# Reading a nanobody interface, swap by swap

The target is an isochorismatase-like domain-containing protein from Bdelloidea, possibly just one domain of it: MSSKVDISTTTTLIVIDVQKGFRDEQYWGGHRCTPDLEQNITKLLTGFRKAHLPIIHVKHDSIIPTSPLRPSNAGNEIEDYAKPLATNNEPLLHKSVNSAFIGTDLEKRLREQGTSTLVIVGYTTNHCCETTARMANNLGFNVFFVRDATATFDRHFEGKTIKANEVHFNTLATLNEEFATIITSQEILEAITKL

The starting binder is a nanobody: EVQLVESGGGLVQPGRSLTLSCAASGFTVSTRVMGWYRQAPGKQRELVAAISNYGTGYADSVKGRFTISRDNAKNSIYLQMNSLRPEDTALYYCAILPPGFSSNPRSPNARYWGQGTQVTVSS

In silico complex, binder last:
Amino acid sequence: MSSKVDISTTTTLIVIDVQKGFRDEQYWGGHRCTPDLEQNITKLLTGFRKAHLPIIHVKHDSIIPTSPLRPSNAGNEIEDYAKPLATNNEPLLHKSVNSAFIGTDLEKRLREQGTSTLVIVGYTTNHCCETTARMANNLGFNVFFVRDATATFDRHFEGKTIKANEVHFNTLATLNEEFATIITSQEILEAITKL
Amino acid sequence: EVQLVESGGGLVQPGRSLTLSCAASGFTVSTRVMGWYRQAPGKQRELVAAISNYGTGYADSVKGRFTISRDNAKNSIYLQMNSLRPEDTALYYCAILPPGFSSNPRSPNARYWGQGTQVTVSS
Repeated sequence: MSSKVDISTTTTLIVIDVQKGFRDEQYWGGHRCTPDLEQNITKLLTGFRKAHLPIIHVKHDSIIPTSPLRPSNAGNEIEDYAKPLATNNEPLLHKSVNSAFIGTDLEKRLREQGTSTLVIVGYTTNHCCETTARMANNLGFNVFFVRDATATFDRHFEGKTIKANEVHFNTLATLNEEFATIITSQEILEAITKL
Repeated sequence: EVQLVESGGGLVQPGRSLTLSCAASGFTVSTRVMGWYRQAPGKQRELVAAISNYGTGYADSVKGRFTISRDNAKNSIYLQMNSLRPEDTALYYCAILPPGFSSNPRSPNARYWGQGTQVTVSS
């Protein structure tokens, strides 16, 4: 299937919170969506590295004492498949809030390297990924939000369980057009090969 | 059906101790973040202590005096309250907390609450 997406040479991949603590699905609310998350993030990392496009990693260092994402917990560790590649100058930023822009030098780095467009992947669709996407748009960046490389979990509200797929879809719908272009990992990878 | 039943409150003199208990049913406490909140007269409800498989946390006002614990076999959590002060007087609630991305350490976004147990610290 052909891609209709043009991606610029000023595009940066933002890998958000791809950390081992998200393996505990029950902690996060229940079932995780996006069964191919790991495969698709791996393909995007490989594609961006091969195309010599910048990659910035963000990890969440939770200040919440009960979180698996605290620096002192094993769950804080980045998943092996998403670790920065030491030989490729892939910065790792540390945050303690939902937006990757707050308390980090992310905006400064993006401006200095001439980035116009972000490709967002990671955890979770409706928290750190969404918050970062909305803020990036408000800061004037074009945003691609990768639907098959972001994931979330079941949520509980007013006695109901809202399934992860529904949370994910609703988040995509509210981001679409106003804050981001919703896209697949394959579409991004195909666009990169045209550069 | 989720239920949380607090017990162990009472009237105590300053400097004394109490242990609060919370019996849970309809879910397994070891899979959730559990906490104790309190609400003093005329004040907002505040998080006192929280526990999960990954750690415990305490409000600054109770650090070193209160200890949260759980007994997975009894599906219960506890709050050991030592060196009680008049300002600890409040209705104490057991609660299930959401997972933490929140940047607001005082934001008590609990999903379920018990009925509460009264603790009164007075001479």

Numbering runs sequentially along each chain, not by an antibody scheme. Every structure and binding outcome here is predicted by computer rather than measured at the bench.

The target's site includes helical aromatics (Phe22, Tyr27, Trp28), a loop from Ile63 to Leu69, and His60, His127 and His156. From the binder's first recognition loop, CDR1, Val33 rests against target Tyr27 and Thr66. CDR2 lies along the target's loop, while CDR3 reaches the aromatics and histidines. Each trial is compared with the working design, the best variant so far.

## Trial 1: G55N and P99M

What follows from G55N in CDR2 together with P99M in CDR3? The variant is a far poorer predicted binder. Binder Gly55 grazes target Pro65 and Thr66, and binder Pro99 sits against target Tyr27 and Trp28. After the swaps, the nanobody cannot be placed reliably. Glycine and proline both shape loops, so either loss could be responsible.

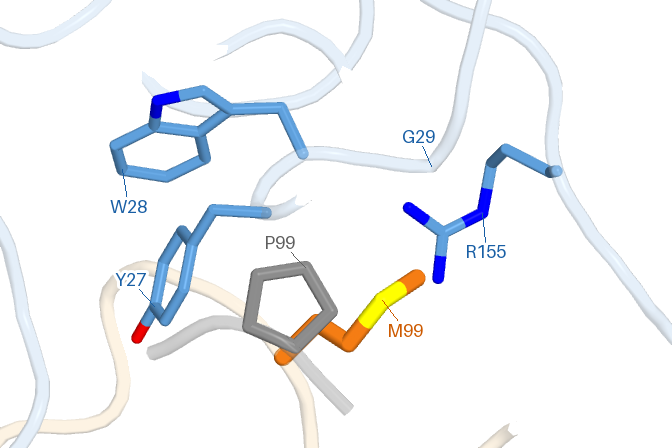
P99M beside target Tyr27 and Trp28, with the old side chain gray, the new one orange and target residues blue. In every panel, a dashed line is a polar contact in that particular model; the discussion ignores those that don't recur across predictions.

## Trial 2: S52Y

How does S52Y in CDR2 fare? It makes a much poorer predicted binder. Binder Ser52 nestles against target Thr66 and hydrogen-bonds to its backbone, whereas the tyrosine variant yields no dependable complex. Tyrosine keeps a hydroxyl, but probably holds it too far out to make the same bond.

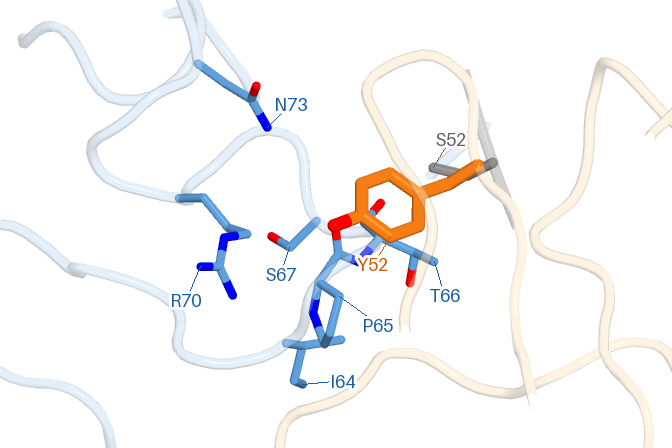
S52Y laid onto the earlier design's pose, near target Pro65, Thr66 and Ser67.

## Trial 3: F101S

And F101S, in CDR3? A far poorer predicted binder results. The binder's Phe101 sits among target Phe22, Trp28, His60, Thr124, His127 and Cys128. With serine, no convincing binding arrangement emerges, suggesting that this ring-lined pocket needs a large nonpolar occupant.

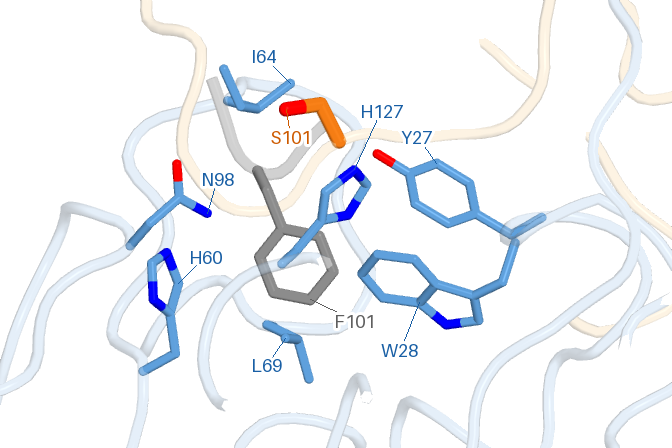
F101S among target residues including Trp28, His60 and His127.

## Trial 4: G55A and G100Q

What happens when G55A in CDR2 accompanies G100Q in CDR3? The pair gives a much poorer predicted binder. Binder Gly55 lightly meets target Pro65 and Thr66, and the backbone of binder Gly100 hydrogen-bonds to target Tyr27. The variant's placement is uncertain. Added side chains may crowd the target or distort a turn, but the two effects cannot be separated.

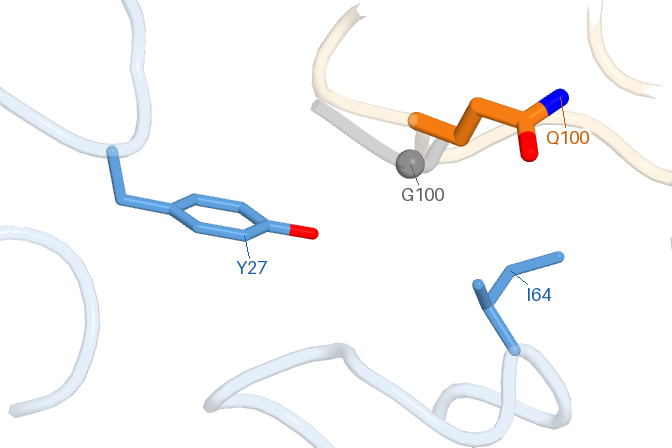
G100Q with target Tyr27 and Ile64.

## Trial 5: S102G and N104S

Where do the CDR3 swaps S102G and N104S lead? They produce a better predicted binder, and both enter the working design. Binder Ser102 only brushes target Ile64, while glycine also skims target His60, Ser96 and Asn98. Binder Asn104 has no lasting contact, while serine grazes target Ile63 and Ile64.

Nearby, binder Pro105 settles against target Ile64, although binder Phe101 loses target Phe22 and Cys128. Smaller residues may let the loop sit closer, but neither swap can claim the gain alone.

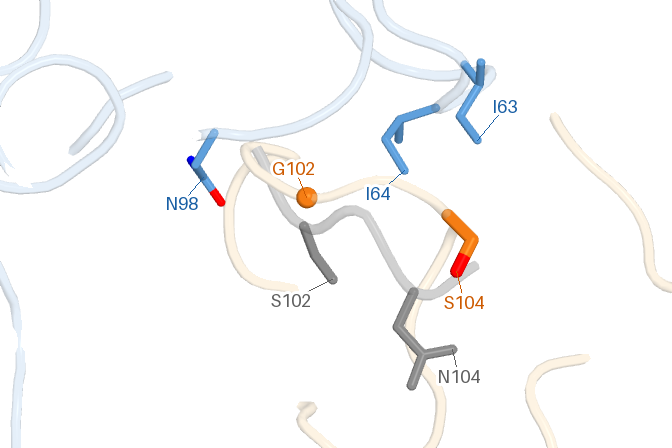
S102G and N104S near target Ile63, Ile64 and Asn98.

## Trial 6: S52N

Does S52N in CDR2 help or hurt? This variant is a far poorer predicted binder. Serine's hydrogen bond to the target's Thr66 backbone gives way to an unresolved interface. Asparagine can form such bonds too, so polarity alone seems insufficient, and length and geometry probably matter.

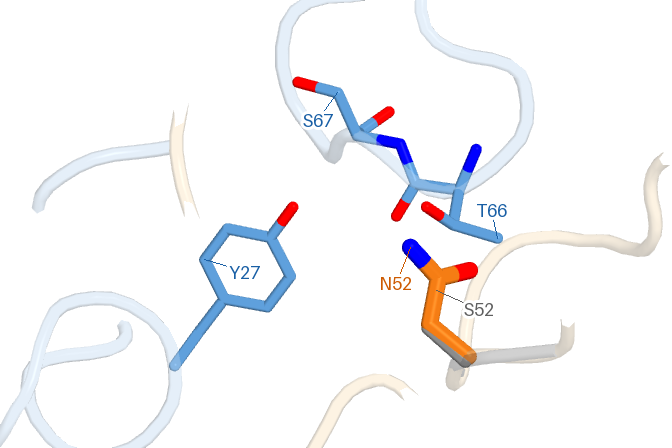
S52N laid onto the earlier design's pose, with target Tyr27, Thr66 and Ser67.

## Trial 7: S52D and R111G

What about S52D in CDR2 with R111G in CDR3? Together they make a much poorer predicted binder. In the working design, Ser52 and Arg111 touch target Thr66 and His156 respectively, each hydrogen-bonding to its partner's backbone. The variant has no trustworthy placement. Aspartate cannot donate a side-chain hydrogen bond as serine does, and glycine offers no side chain, so either could contribute.

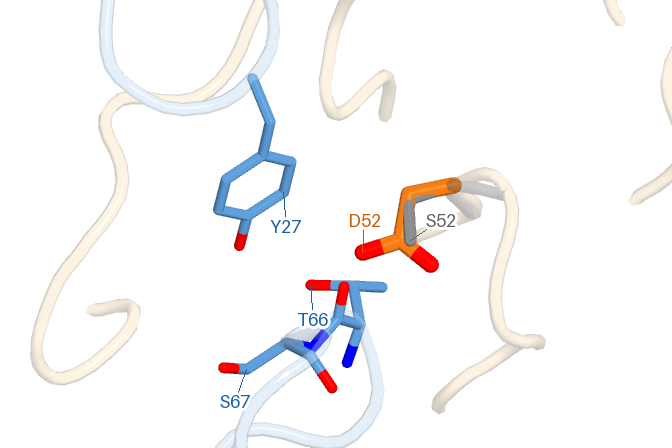
S52D laid onto the earlier design's pose, beside target Tyr27, Thr66 and Ser67.

## Trial 8: Y54R and F101A

How do Y54R in CDR2 and F101A in CDR3 play out? The outcome is a far poorer predicted binder. Binder Tyr54 hydrogen-bonds to target Asp24, lies against Tyr27, Ser67 and Pro68, and bonds through its backbone to Asn73. Binder Phe101 meets target Trp28, Thr124 and His127. With both rings gone, no reliable complex appears. Trial 3 suggests that losing Phe101 could suffice, leaving arginine's effect unknown.

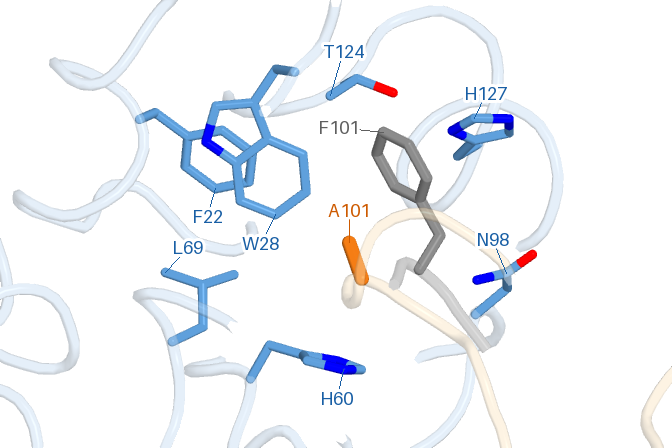
F101A among target residues including Phe22, Trp28, Thr124 and His127.

## Trial 9: S52R

What does S52R do in CDR2? It leaves the nanobody a much poorer predicted binder. Serine fits closely against target Thr66, but the arginine variant cannot be positioned with confidence. Along with the tyrosine and asparagine results, this suggests little room for anything longer than serine.

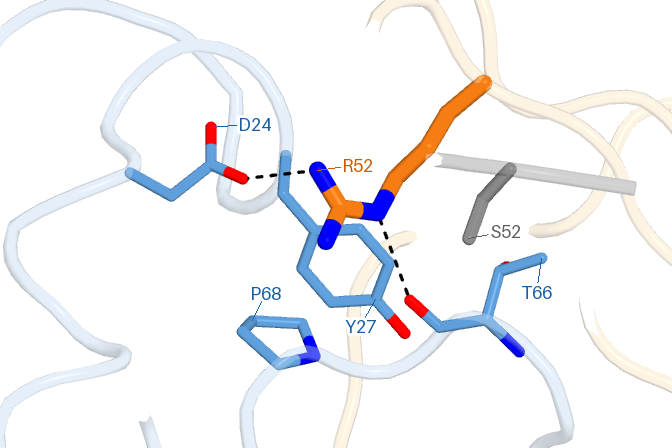
S52R with target Asp24, Tyr27, Thr66 and Pro68.

## Trial 10: A50G

How does A50G in CDR2 compare? It is a far poorer predicted binder. Binder Ala50 makes only glancing contact with target Thr66, yet the glycine variant finds no clear seat. The contacts do not explain so large a loss, though the methyl group might support the nanobody's own structure.

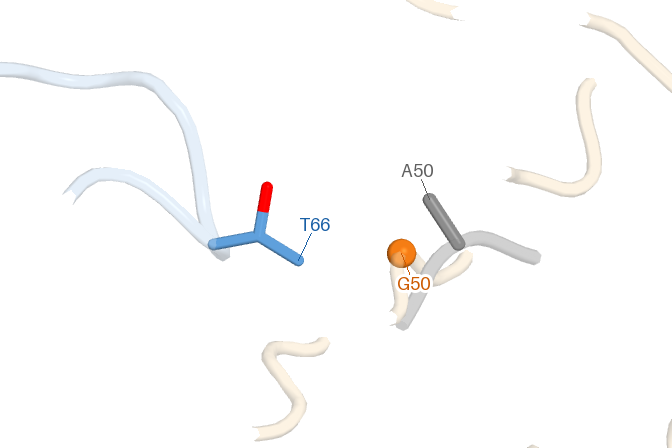
A50G beside target Thr66.

## Trial 11: Y54G and G100L

What comes of pairing Y54G in CDR2 with G100L in CDR3? A much poorer predicted binder emerges, with no dependable placement. The first swap removes the hydroxyl that bonds to target Asp24 and the ring that meets target Tyr27 and Pro68. The second adds bulk where binder Gly100 skims target Trp28 and Ile64. Lost contact and crowding are both plausible causes.

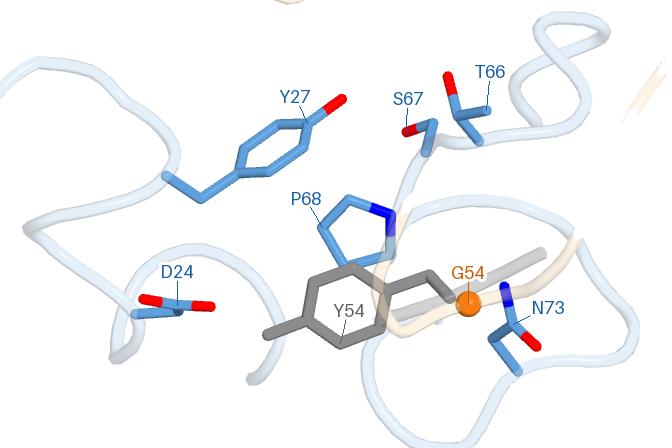
Y54G laid onto the earlier design's pose, near target Asp24, Tyr27 and Pro68.

## Trial 12: G55T and S104I

And if G55T in CDR2 comes with S104I in CDR3? The combination is a far poorer predicted binder. Binder Gly55 brushes target Pro65 and Thr66, and binder Ser104 brushes target Ile63 and Ile64. The new contacts cannot be assigned reliably. Both replacements branch close to the backbone, and either may crowd the target's loop.

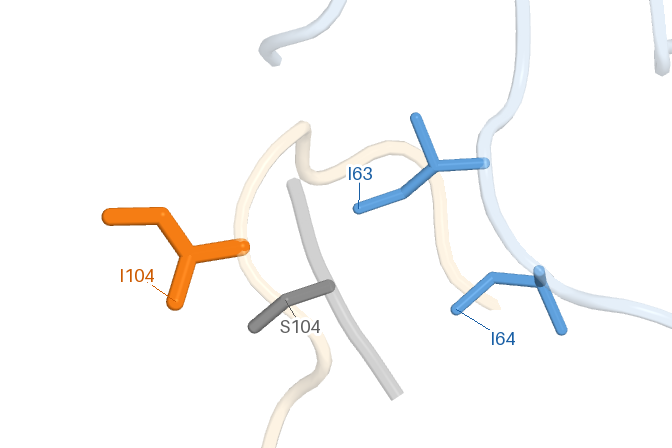
S104I with target Ile63 and Ile64.

## Trial 13: G57E

Which way does G57E in CDR2 move things? It gives a better predicted binder and joins the working design. Glycine hardly reaches target Pro65, whereas glutamate rests against it, plausibly using its nonpolar stem.

Elsewhere, binder Thr31 meets target Gln26, and binder Phe101 regains target Phe22 and hydrogen-bonds through its backbone to target His60. Binder Tyr54 loses its bond to target Asn73, and binder Pro105 leaves target Ile64, so the benefit may reflect a broader resettling.

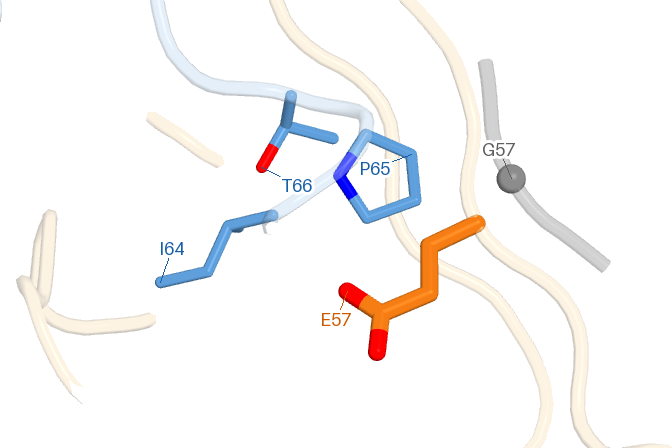
G57E beside target Ile64, Pro65 and Thr66.

## Trial 14: S107G and R111D

What is the effect of S107G and R111D in CDR3? The variant is a far better predicted binder, and both swaps are carried forward. Binder position 107 has no persistent target contact before or after, and position 111 lies against target His156 either way.

The new contacts arise in CDR2, where binder Tyr54 and Glu57 both meet target Thr66, the glutamate with a hydrogen bond. Altered charge or loop flexibility might shift the fit, but the local contacts do not explain the gain, and neither swap is tested alone.

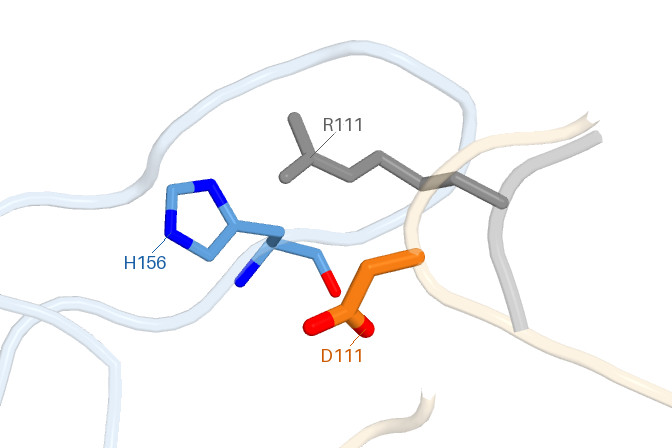
R111D beside target His156, with the old binder laid onto the new pose.

## Trial 15: S52D and D111R

How do S52D in CDR2 and D111R in CDR3 turn out? They yield a much poorer predicted binder, so the working design stands. Binder Asp52 still touches target Thr66 but lacks serine's bond to its backbone, while binder Arg111 keeps contact with target His156.

Binder Phe101 loses target Phe22 and His60. Binder Tyr54 gains contact with target Asn73, and the Gly100 backbone bonds to target Tyr27, apparently without compensating. The missing serine bond fits earlier results, although restoring arginine may also cost something.

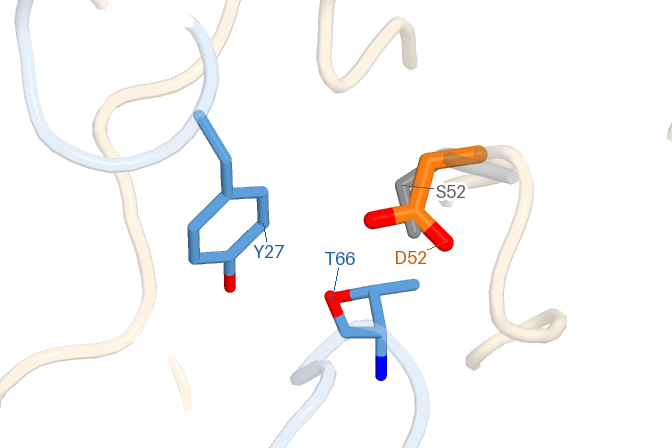
S52D with target Tyr27 and Thr66.

## What this target wants

The best design of the series comes from trial 14 and carries G57E, S102G, N104S, S107G and R111D. It is a far better predicted binder than the start, with a confidently modelled interface.

Its sequence is: EVQLVESGGGLVQPGRSLTLSCAASGFTVSTRVMGWYRQAPGKQRELVAAISNYGTEYADSVKGRFTISRDNAKNSIYLQMNSLRPEDTALYYCAILPPGFGSSPRGPNADYWGQGTQVTVSS

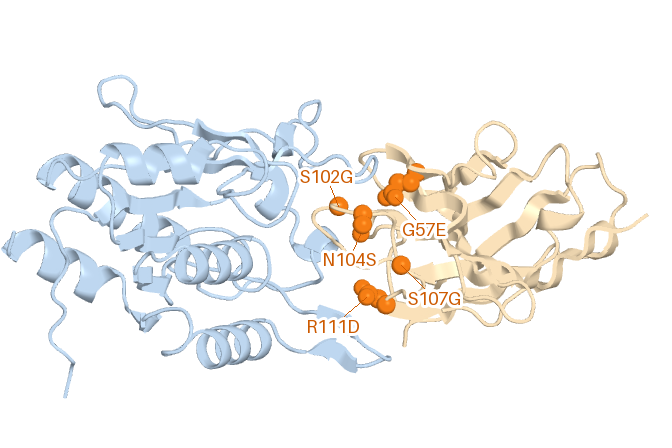
The whole final complex, with the target pale blue, the binder pale orange and side chains that differ from the start as orange spheres.

The predictions favor a large aromatic at binder position 101, filling the target pocket around Phe22, Trp28, His60 and His127, and a small hydrogen-bonding serine at 52, against the target's Thr66 backbone. Thr66 is a hub, also receiving hydrogen bonds from binder Glu57 and Arg106. Glutamate at 57 is favored over glycine, and alanine at 50 likewise.

The favored interface also keeps binder Tyr54 bonded to target Asp24, binder Val33 and Pro99 against target Tyr27, and binder Asp111 and Tyr112 against target His156, with small residues at 102, 104 and 107. None of these preferences is tested in isolation.

The predictions argue against enlarging Ser52 or shrinking Phe101 or Ala50. With less certainty, because those swaps come in pairs, they also discourage replacing Tyr54 or Pro99, adding bulk at 104, or giving side chains to Gly55 and Gly100.